# Learning a binding surface on cytochrome c, one step at a time

## The starting design and how it sits

The target is a bacterial cytochrome c, from a family of small heme proteins that carry electrons. The chain shown may be only one domain of it.

Target sequence: MRLKTHFCTTALIALSASLLACQEPAEPEAPVPGRWYTATQASSGEGLFQAHCASCHGDRAQGLAEDWRKTDADGNYPPPPLNGSAHAWHHPMAVLQRTIVNGGAPVSGVMPGFGETLSEAEVRAVIAYFQSLWADETYARWQEINAR

The binder is a 67-residue minibinder.

Starting design: QLSPAEVRYDTLVLALDNPSAVSEAELDEIERAFNAVESGEDVSGYSAQDRRSIKSLKAMLAEVRAQ

Predicted complex (target, then binder):
């Protein structure tokens, strides 16, 4: 008489109950107070600005020329400041966007167009970044121009 | 302050974005101003760079009218 010991190895399949957390959709990020853009748009725009714009406009959009109002030896205006100290705030949003997309050629400027490099959302993010450098008074003047 | 060329560039860009943003009378005024600069009859407020832009600006005006 041989006793057969059946070892019932109960494989404990730990059913990891994947907690199907019902995640509510993330709330849309609110704009920066008094601005049209979100902090995320300005932050992503900084990265794009450093990659595509800063070599001509400066890392802080300060311009690289000593006097942006004077032409160079070839009769071309240098890339201006975009930090609010020059004329960028005189232009409504549609003009800022079209100028980045098409570049300076329509006005005999030397700026390249970025329409094949940057998406519409990325162009807006670049604008959000350099507008984030504008003092509130300068931005408010731009809002008046942009609302016309 | 923006030059007359820059103001009119901005106007033409806004009209490309929204055709109702500009009247036919405004487009006629812009065309007369560009023609006067191009002929040399009145270059007031147009820099050398602005004057080089006149052909391109007239092409934008034609694009607006074609809408």
């Amino acid at each position: 008489m041989r006793l057969k010991t059946h070892f019932c190895t109960t494989a404990l399949i730990a059913l990891s109950a994947s907690l199907l957390a019902c995640q509510e959709p993330a709330e849309p990020e609110a704009p920066v107070p008094g601005r049209w853009y979100t902090a995320t748009q300005a932050s992503s725009g900084e990265g794009l600005f450093q990659a595509h714009c800063a070599s001509c406009h400066g890392d802080r959009a300060q311009g690289l020329a000593e006097d942006w109002r004077k032409t160079d030896a070839d009769g071309n205006y240098p890339p201006p400041p975009l930090n609010g100290s020059a004329h960028a705030w005189h232009h409504p949003m549609a003009v800022l966007q079209r100028t980045i997309v098409n570049g300076g050629a329509p006005v005999s400027g030397v700026m390249p167009g970025f329409g094949e490099t940057l998406s519409e959302a990325e162009v807006r993010a670049v604008i959000a970044y350099f507008q984030s450098l504008w003092a509130d008074e300068t931005y408010a003047r731009w809002q008046e121009i942009n609302a016309r | 302050q923006l030059s007359p060329a820059e103001v009119r560039y901005d106007t033409l860009v806004l009209a490309l974005d929204n055709p109702s943003a500009v009247s036919e009378a405004e487009l006629d005024e812009i065309e007369r101003a560009f023609n006067a600069v191009e002929s040399g009859e009145d270059v007031s407020g147009y820099s050398a760079q602005d004057r080089r832009s006149i052909k391109s600006l007239k092409a934008m005006l034609a694009e607006v009218r074609a809408q």

Every structure and every binding outcome described here is computed, not measured.

The binder's helix 1 runs along a target surface formed by His87, His90, His91, Ala94, Val95, Arg98 and Thr99. Leu2, in the loop before that helix, rests on the three histidines. Tyr9 and Val13 pack against Val95, and Asp10 hydrogen-bonds to His91. Helix 3 faces two target loops, one around Gly75 to Tyr77 and one from Pro106 to Ser108. There Gln49, Arg52, Ser53 and Ser56 supply mostly polar contacts.

Each step below makes one or more replacements in the running best, the most favored design so far. A step's replacements are carried forward only if the calculation prefers the result.

## Helices 1 and 3 against the target

The first step puts glutamate in place of Asp17, near the end of helix 1, and alanine in place of Ser53, in the middle of helix 3. The pair is favored by the calculation, and both replacements carry forward into the new running best. Asp17 only grazes the target's Ala94, whereas Glu17 packs against it. Ser53 hydrogen-bonds to Val107 and Ser108; Ala53 gives those bonds up but still packs on Val107. Tyr9 also loses its hydrogen bond to Thr99. Glutamate's extra length may help it reach Ala94, though the two replacements cannot be separated.

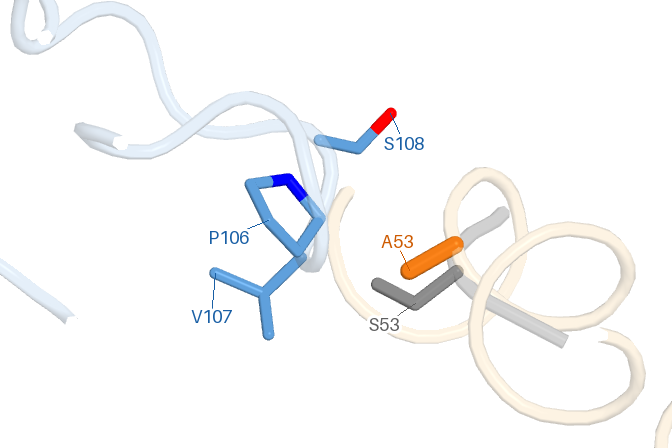
Alanine in place of Ser53, near the target's Pro106, Val107 and Ser108, with the old side chain in gray, the new one in orange and the target's residues in blue. In every panel, a dashed line is a polar contact in that particular model; the text counts only contacts that most of the models share.

Next, threonine takes the place of Ser3 in the N-terminal loop, and asparagine the place of Asp10 in helix 1. This design is predicted to bind far worse, so the running best stands. Neither residue at position 3 holds a steady target contact. Asp10 hydrogen-bonds to His91 and packs on His91 and Val95. Asn10 keeps the hydrogen bond and the Val95 contact, and adds a bond to the backbone of His90. The contact list therefore does not account for so large a drop; the loss of aspartate's negative charge beside histidines is one possible reason.

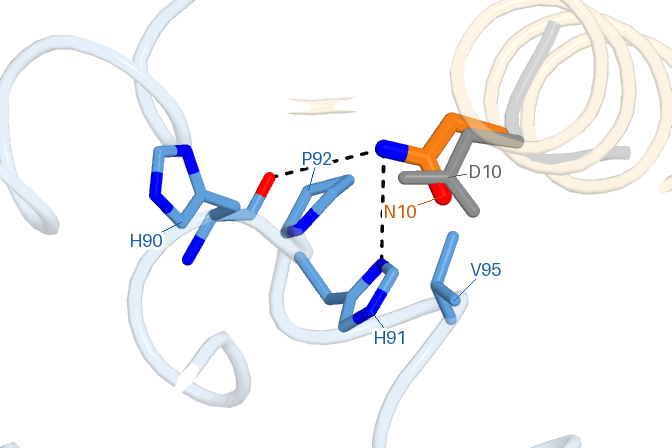
Asparagine in place of Asp10, near the target's His90, His91, Pro92 and Val95.

The following step places lysine in place of Ser47, in the loop before helix 3, and threonine in place of Arg52 within that helix. It is strongly disfavored by the calculation and is not kept. Ser47 packs on the target's Tyr77, which Lys47 hardly meets. Arg52 hydrogen-bonds to Asn76, while Thr52 finds no steady partner. Nearby, Gln49 loses its bonds to the backbones of Tyr77 and Val107, and a few new contacts do not make up for this. Threonine is probably too short to do arginine's work.

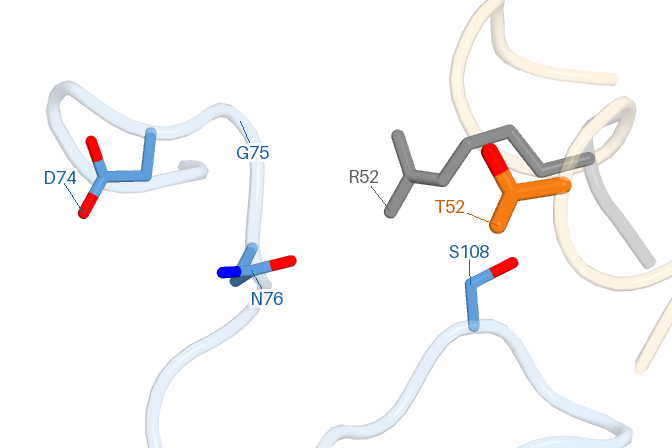
Threonine in place of Arg52, near the target's Asp74, Gly75, Asn76 and Ser108.

Three replacements come together in the next step: threonine for Gln1 at the N-terminus, isoleucine for Asp10 and glutamine for Arg52. The combination is predicted to bind far worse than the running best, which stays. The model finds no placement it can trust, so new contacts cannot be read. At stake are a hydrogen bond from the backbone of Gln1 to His87, Asp10's contacts with His91 and Val95, and Arg52's bond to Asn76. Isoleucine cannot replace aspartate's hydrogen bond, which may contribute.

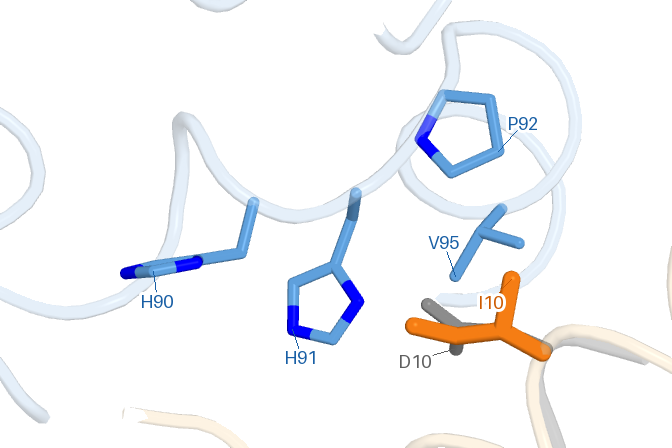
Isoleucine in place of Asp10, laid onto the earlier design's pose near the target's His90, His91, Pro92 and Val95.

## Helix 1, helix 2 and the loop before helix 3

Now tyrosine replaces Glu6, isoleucine replaces Leu16 and alanine replaces Glu17, all in helix 1. The calculation disfavors the trio, and the running best is unchanged. Tyr6 actually gains packing on His91 and Val107, where Glu6 only skims His87 and His91. Position 16 merely brushes Arg98 either way. Ala17 loses most of the contact with Ala94, plausibly because its side chain is so short. Other contacts appear, including a hydrogen bond from Tyr9 to Thr99, so more contacts do not guarantee a better prediction.

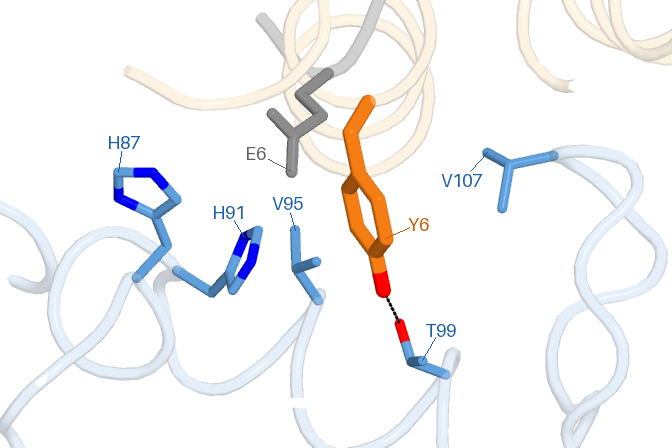
Tyrosine in place of Glu6, near the target's His87, His91, Val95, Thr99 and Val107.

In helix 3, leucine then stands in place of Arg52 and glutamine in place of Ala53. The result is predicted to bind far worse, and neither is retained. Arg52 bonds to Asn76 and Ala53 packs on Val107 in the running best; with the replacements, no dependable pose emerges. Leucine brings neither charge nor hydrogen bonding to the Asn76 side, a likely handicap, but glutamine's share is unknown.

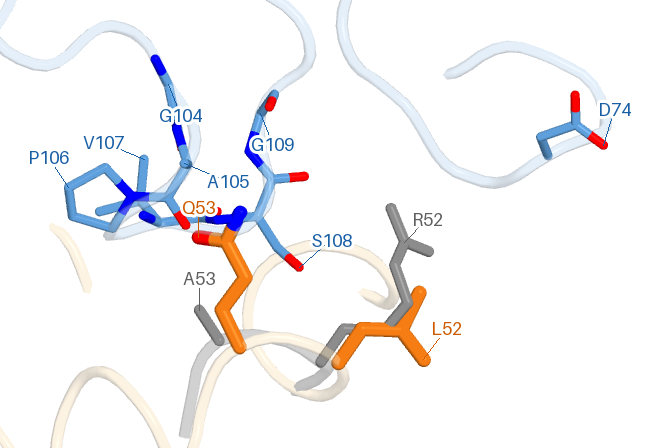
Leucine in place of Arg52 and glutamine in place of Ala53, laid onto the earlier design's pose near the target's loop from Gly104 to Gly109 and Asp74.

Leucine in place of Phe34 and alanine in place of Ser39, both in helix 2, are joined by proline in place of Ser47. Against the running best, this set is disfavored, and nothing carries over. The two helix 2 positions have no steady target contact before or after. Pro47 only touches Tyr77 lightly, where Ser47 packs on it. That weaker contact may matter, but changes within the binder itself could also be responsible.

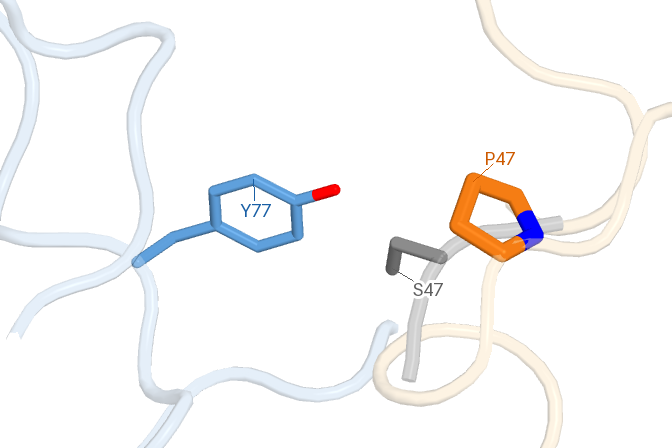
Proline in place of Ser47, near the target's Tyr77.

The next three replacements are glycine for Tyr9, tyrosine for Val13 and asparagine for Arg52. Together they are predicted to bind far worse, leaving the running best in place. Tyr9 packs on Val95 and Val107, Val13 on Ala94, Val95 and Arg98, and Arg52 bonds to Asn76. The altered design has no reliable pose. Glycine has no side chain with which to replace tyrosine's broad packing, one probable cause among three.

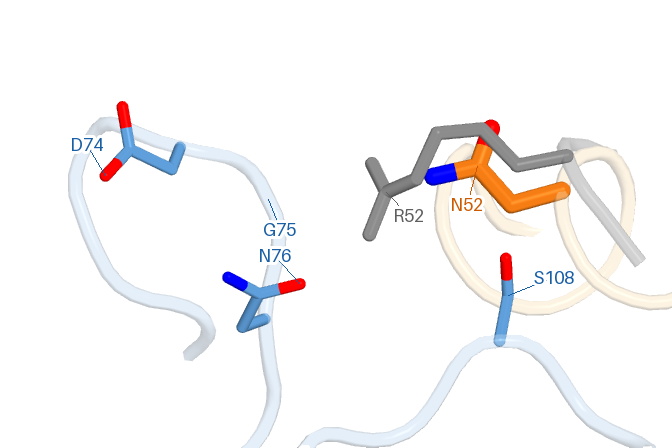
Asparagine in place of Arg52, laid onto the earlier design's pose near the target's Asp74, Gly75, Asn76 and Ser108.

## Asp10 and its surroundings

Asparagine again takes the place of Asp10, this time alongside aspartate in place of Glu17. The calculation disfavors the pair heavily, so the running best holds. Asp10 bonds to His91, and Glu17 packs on Ala94; the new design's placement is too uncertain to show what survives. Asparagine is close to aspartate in size but uncharged, so lost charge is again a candidate reason.

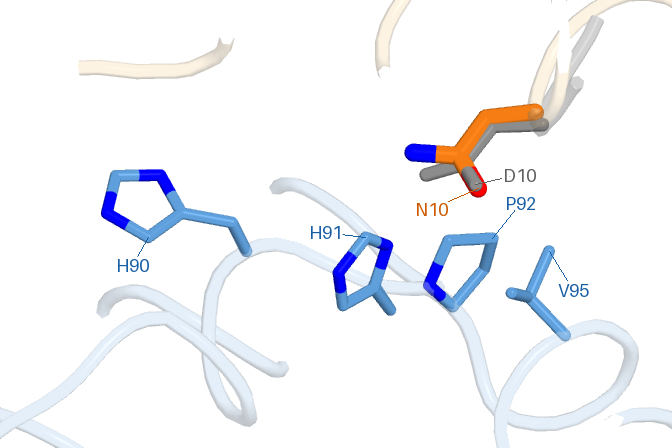
Asparagine in place of Asp10, laid onto the earlier design's pose near the target's His90, His91, Pro92 and Val95.

Arginine in place of Gln1, leucine in place of Asp10 and methionine in place of Leu57, late in helix 3, form the next step. Predicted binding falls far below that of the running best, which remains. Gln1 uses its backbone to reach His87, and Leu57 just grazes Pro106 and Val107. No trustworthy pose shows how the new residues sit. Leucine cannot hydrogen-bond to His91 through its side chain, a plausible part of the loss.

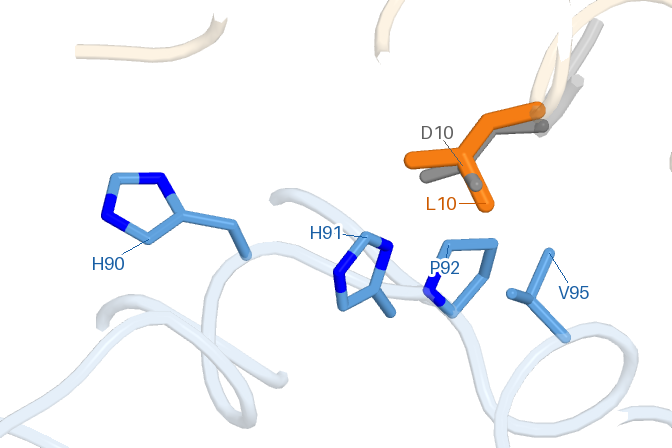
Leucine in place of Asp10, laid onto the earlier design's pose near the target's His90, His91, Pro92 and Val95.

Glutamate then replaces Asp10, tyrosine replaces Leu16 and asparagine replaces Ser47. This, too, is predicted to bind far worse and is set aside. Glutamate keeps the negative charge but is longer than aspartate, so charge alone may not be enough at position 10. The other two replacements cloud that reading: Leu16 lies at the edge of Arg98, Ser47 packs on Tyr77, and the model gives no firm pose.

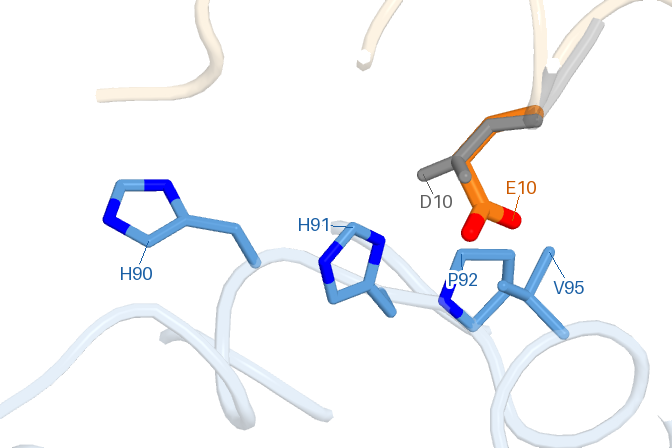
Glutamate in place of Asp10, laid onto the earlier design's pose near the target's His90, His91, Pro92 and Val95.

## The N-terminal loop and the histidines

Proline comes in for Leu2, and tyrosine for Glu17. The calculation disfavors this design, and the running best persists. Leu2 packs on His87, His90 and His91; Pro2 keeps the first two but loses His91. Tyr17 still packs on Ala94, as Glu17 does, and Glu6 gains a hydrogen bond to His87. The smaller nonpolar surface of proline may cost something at position 2.

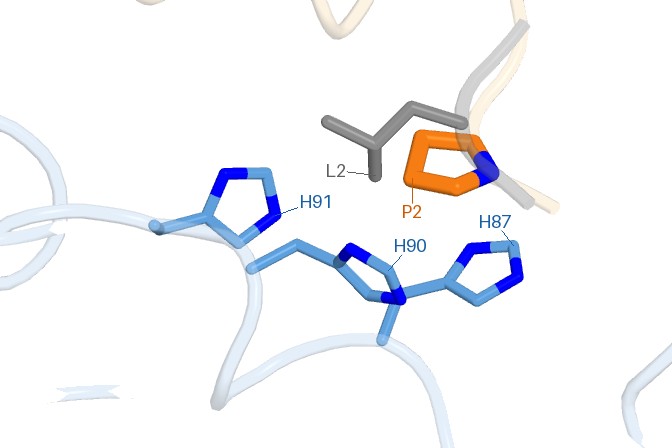
Proline in place of Leu2, near the target's His87, His90 and His91.

At the same loop position, tyrosine now replaces Leu2, while methionine replaces Arg52. The pair is predicted to bind far worse, so neither is adopted. Leu2's histidine contacts and Arg52's bond to Asn76 are both put at risk, and the model cannot place the new design with confidence. Methionine is long but uncharged, which suggests that length alone does not replace arginine.

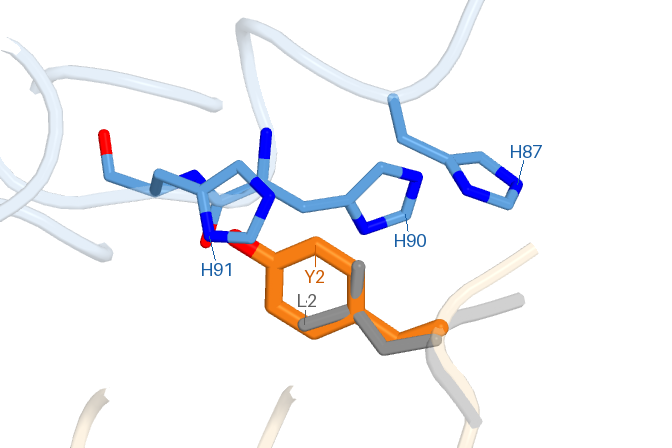
Tyrosine in place of Leu2, laid onto the earlier design's pose near the target's His87, His90 and His91.

## Helix 3 and the Val107 loop

Asparagine in place of Gln1, threonine in place of Gln49 and tryptophan in place of Ala53 are tried together. They are strongly disfavored by the calculation, and the running best survives. Gln49 bonds to the backbones of Tyr77 and Val107 and packs on Tyr77 and Ser108, while Ala53 sits against Val107. No reliable pose is found for the new set. Tryptophan's bulk may crowd the place that alanine fills, and threonine is shorter than glutamine.

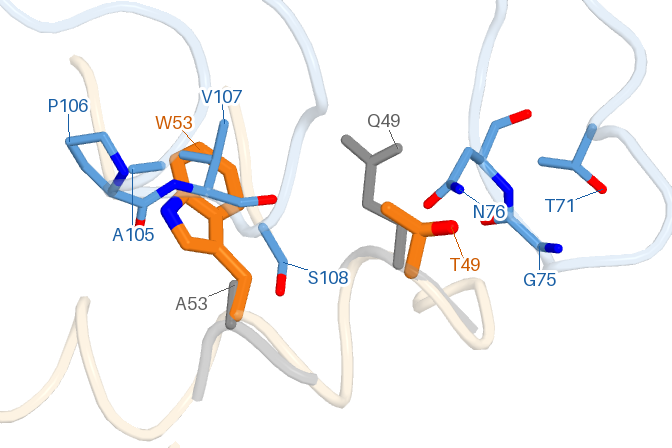
Threonine in place of Gln49 and tryptophan in place of Ala53, laid onto the earlier design's pose near the target's Thr71, Gly75, Asn76 and the loop from Ala105 to Ser108.

A milder change of size follows: valine in place of Ala53, with asparagine in place of Ser47. Even so, predicted binding is far worse, and the step is not kept. Ala53 packs on Val107 and Ser47 on Tyr77, but the new arrangement is unresolved. Valine is nonpolar like alanine yet larger, so space may be limited here, unless asparagine is the cause.

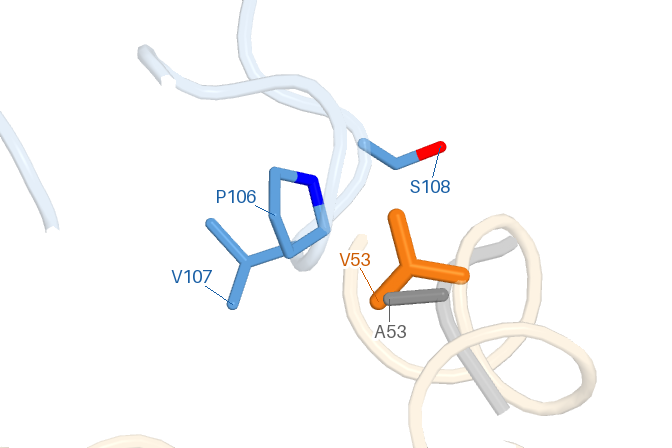
Valine in place of Ala53, laid onto the earlier design's pose near the target's Pro106, Val107 and Ser108.

## Where helix 1 begins

This step puts threonine in place of Ser3, valine in place of Ala5 and phenylalanine in place of Arg8. It is predicted to bind far better, and all three replacements join the new running best. Val5 packs on the target's Val107, which Ala5 does not reach, and Thr3 lightly touches Tyr77 and His87. Phe8, like Arg8, has no steady target contact. Glu6 now packs on His87 and hydrogen-bonds to His87 and His91, although Ser56 loses its bond to the backbone of Pro106. Valine's larger nonpolar surface probably helps, but the three replacements are not tested apart.

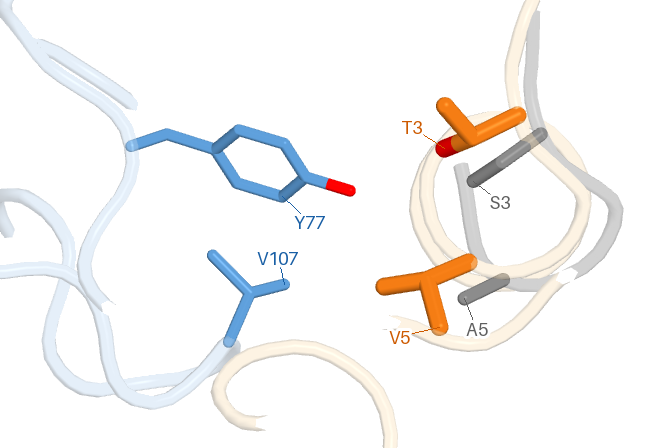
Threonine in place of Ser3 and valine in place of Ala5, near the target's Tyr77 and Val107.

## Both helices again

Glutamine in place of Val13 and glycine in place of Ala53 come next. The calculation disfavors them by a wide margin, and the running best stays. Val13 packs on Ala94, Val95 and Arg98, and Ala53 on Val107; the replacements yield no settled pose. Polar glutamine suits a nonpolar contact less well, and glycine tends to loosen a helix, so either could contribute.

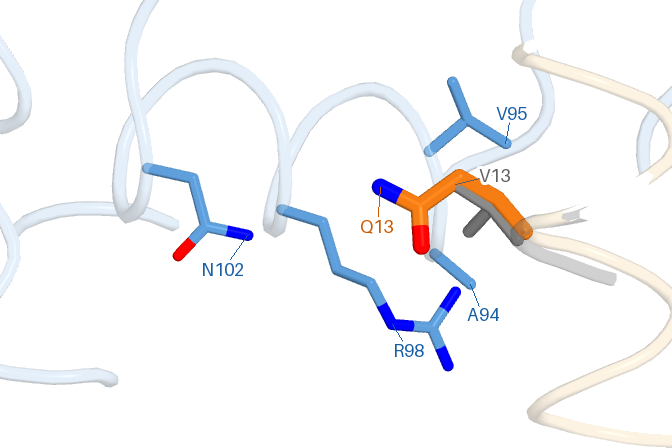
Glutamine in place of Val13, near the target's Ala94, Val95, Arg98 and Asn102.

Isoleucine then replaces Leu2, and arginine replaces Ala53. Predicted to bind far worse, the design is dropped. Leu2 touches all three histidines and Ala53 packs on Val107, but the new contacts remain unclear. Isoleucine is as nonpolar as leucine, so arginine's size and charge are the likelier problem, though this is not isolated.

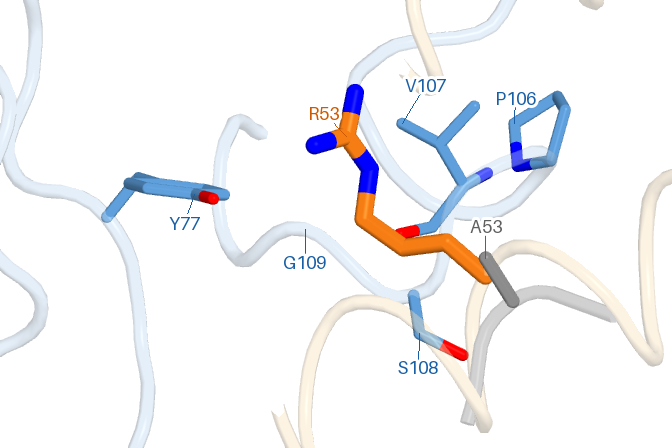
Arginine in place of Ala53, laid onto the earlier design's pose near the target's Tyr77 and the loop from Pro106 to Gly109.

Tryptophan in place of Asp10, valine in place of Glu17 and methionine in place of Ser56 make up another step. It is heavily disfavored by the calculation, and the running best is retained. Asp10 bonds to His91, Glu17 now forms a salt bridge with Arg98 as well as packing on Ala94, and Ser56 packs on Pro106. The model offers no dependable pose. Valine cannot form that salt bridge, and tryptophan lacks aspartate's charge; both may weigh on the result.

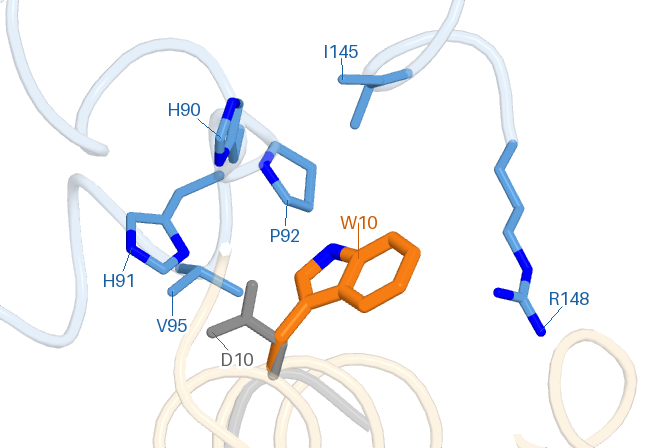
Tryptophan in place of Asp10, near the target's His90, His91, Pro92, Val95, Ile145 and Arg148.

## The best design overall

The most favored design carries Thr3, Val5, Phe8, Glu17 and Ala53, and is predicted to bind far better than the starting design.

Final design: QLTPVEVFYDTLVLALENPSAVSEAELDEIERAFNAVESGEDVSGYSAQDRRAIKSLKAMLAEVRAQ

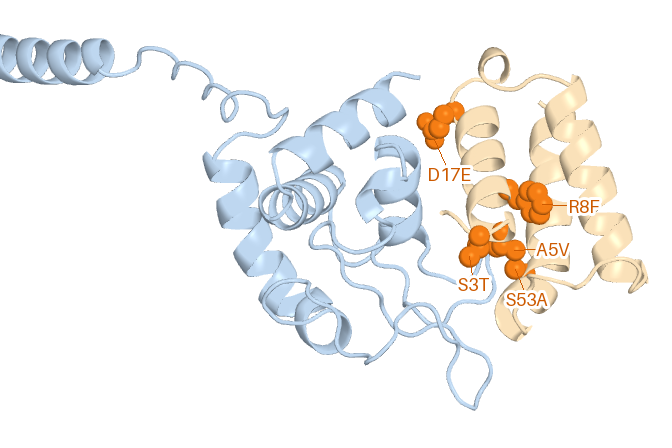
The whole final complex, with the target in pale blue, the binder in pale orange and the side chains that differ from the start as orange spheres.

## What this target wants from a binder

The predictions favor a helix 1 that mixes nonpolar and acidic side chains. Leu2 covers the histidines, Val5 and Tyr9 meet Val107, and Val13 packs along Ala94, Val95 and Arg98. Among these, Glu6 and Asp10 bond to His91, and Glu17 pairs with Arg98. Position 10 gives the most repeated signal: asparagine, isoleucine, leucine, glutamate and tryptophan all accompany large predicted losses. Aspartate's combination of charge and short length is the safest choice, although every one of those replacements had company.

On helix 3, the predictions favor a long, positively charged side chain at position 52, where arginine meets the loop from Gly75 to Asn76 and Ser108. Threonine, glutamine, leucine, asparagine and methionine all appear in strongly disfavored designs. Position 53 favors alanine: glycine, valine, glutamine, tryptophan and arginine all come with large losses, again always in combination. Gln49 is worth keeping for its bonds to both target loops, and Ser47 for its contact with Tyr77.

What to avoid, on this evidence, is bulk at position 53, loss of charge at positions 10 and 52, and the assumption that more contacts mean stronger predicted binding. The benefits of Thr3, Val5 and Phe8 remain shared, as do those of Glu17 and Ala53, until each is tested alone.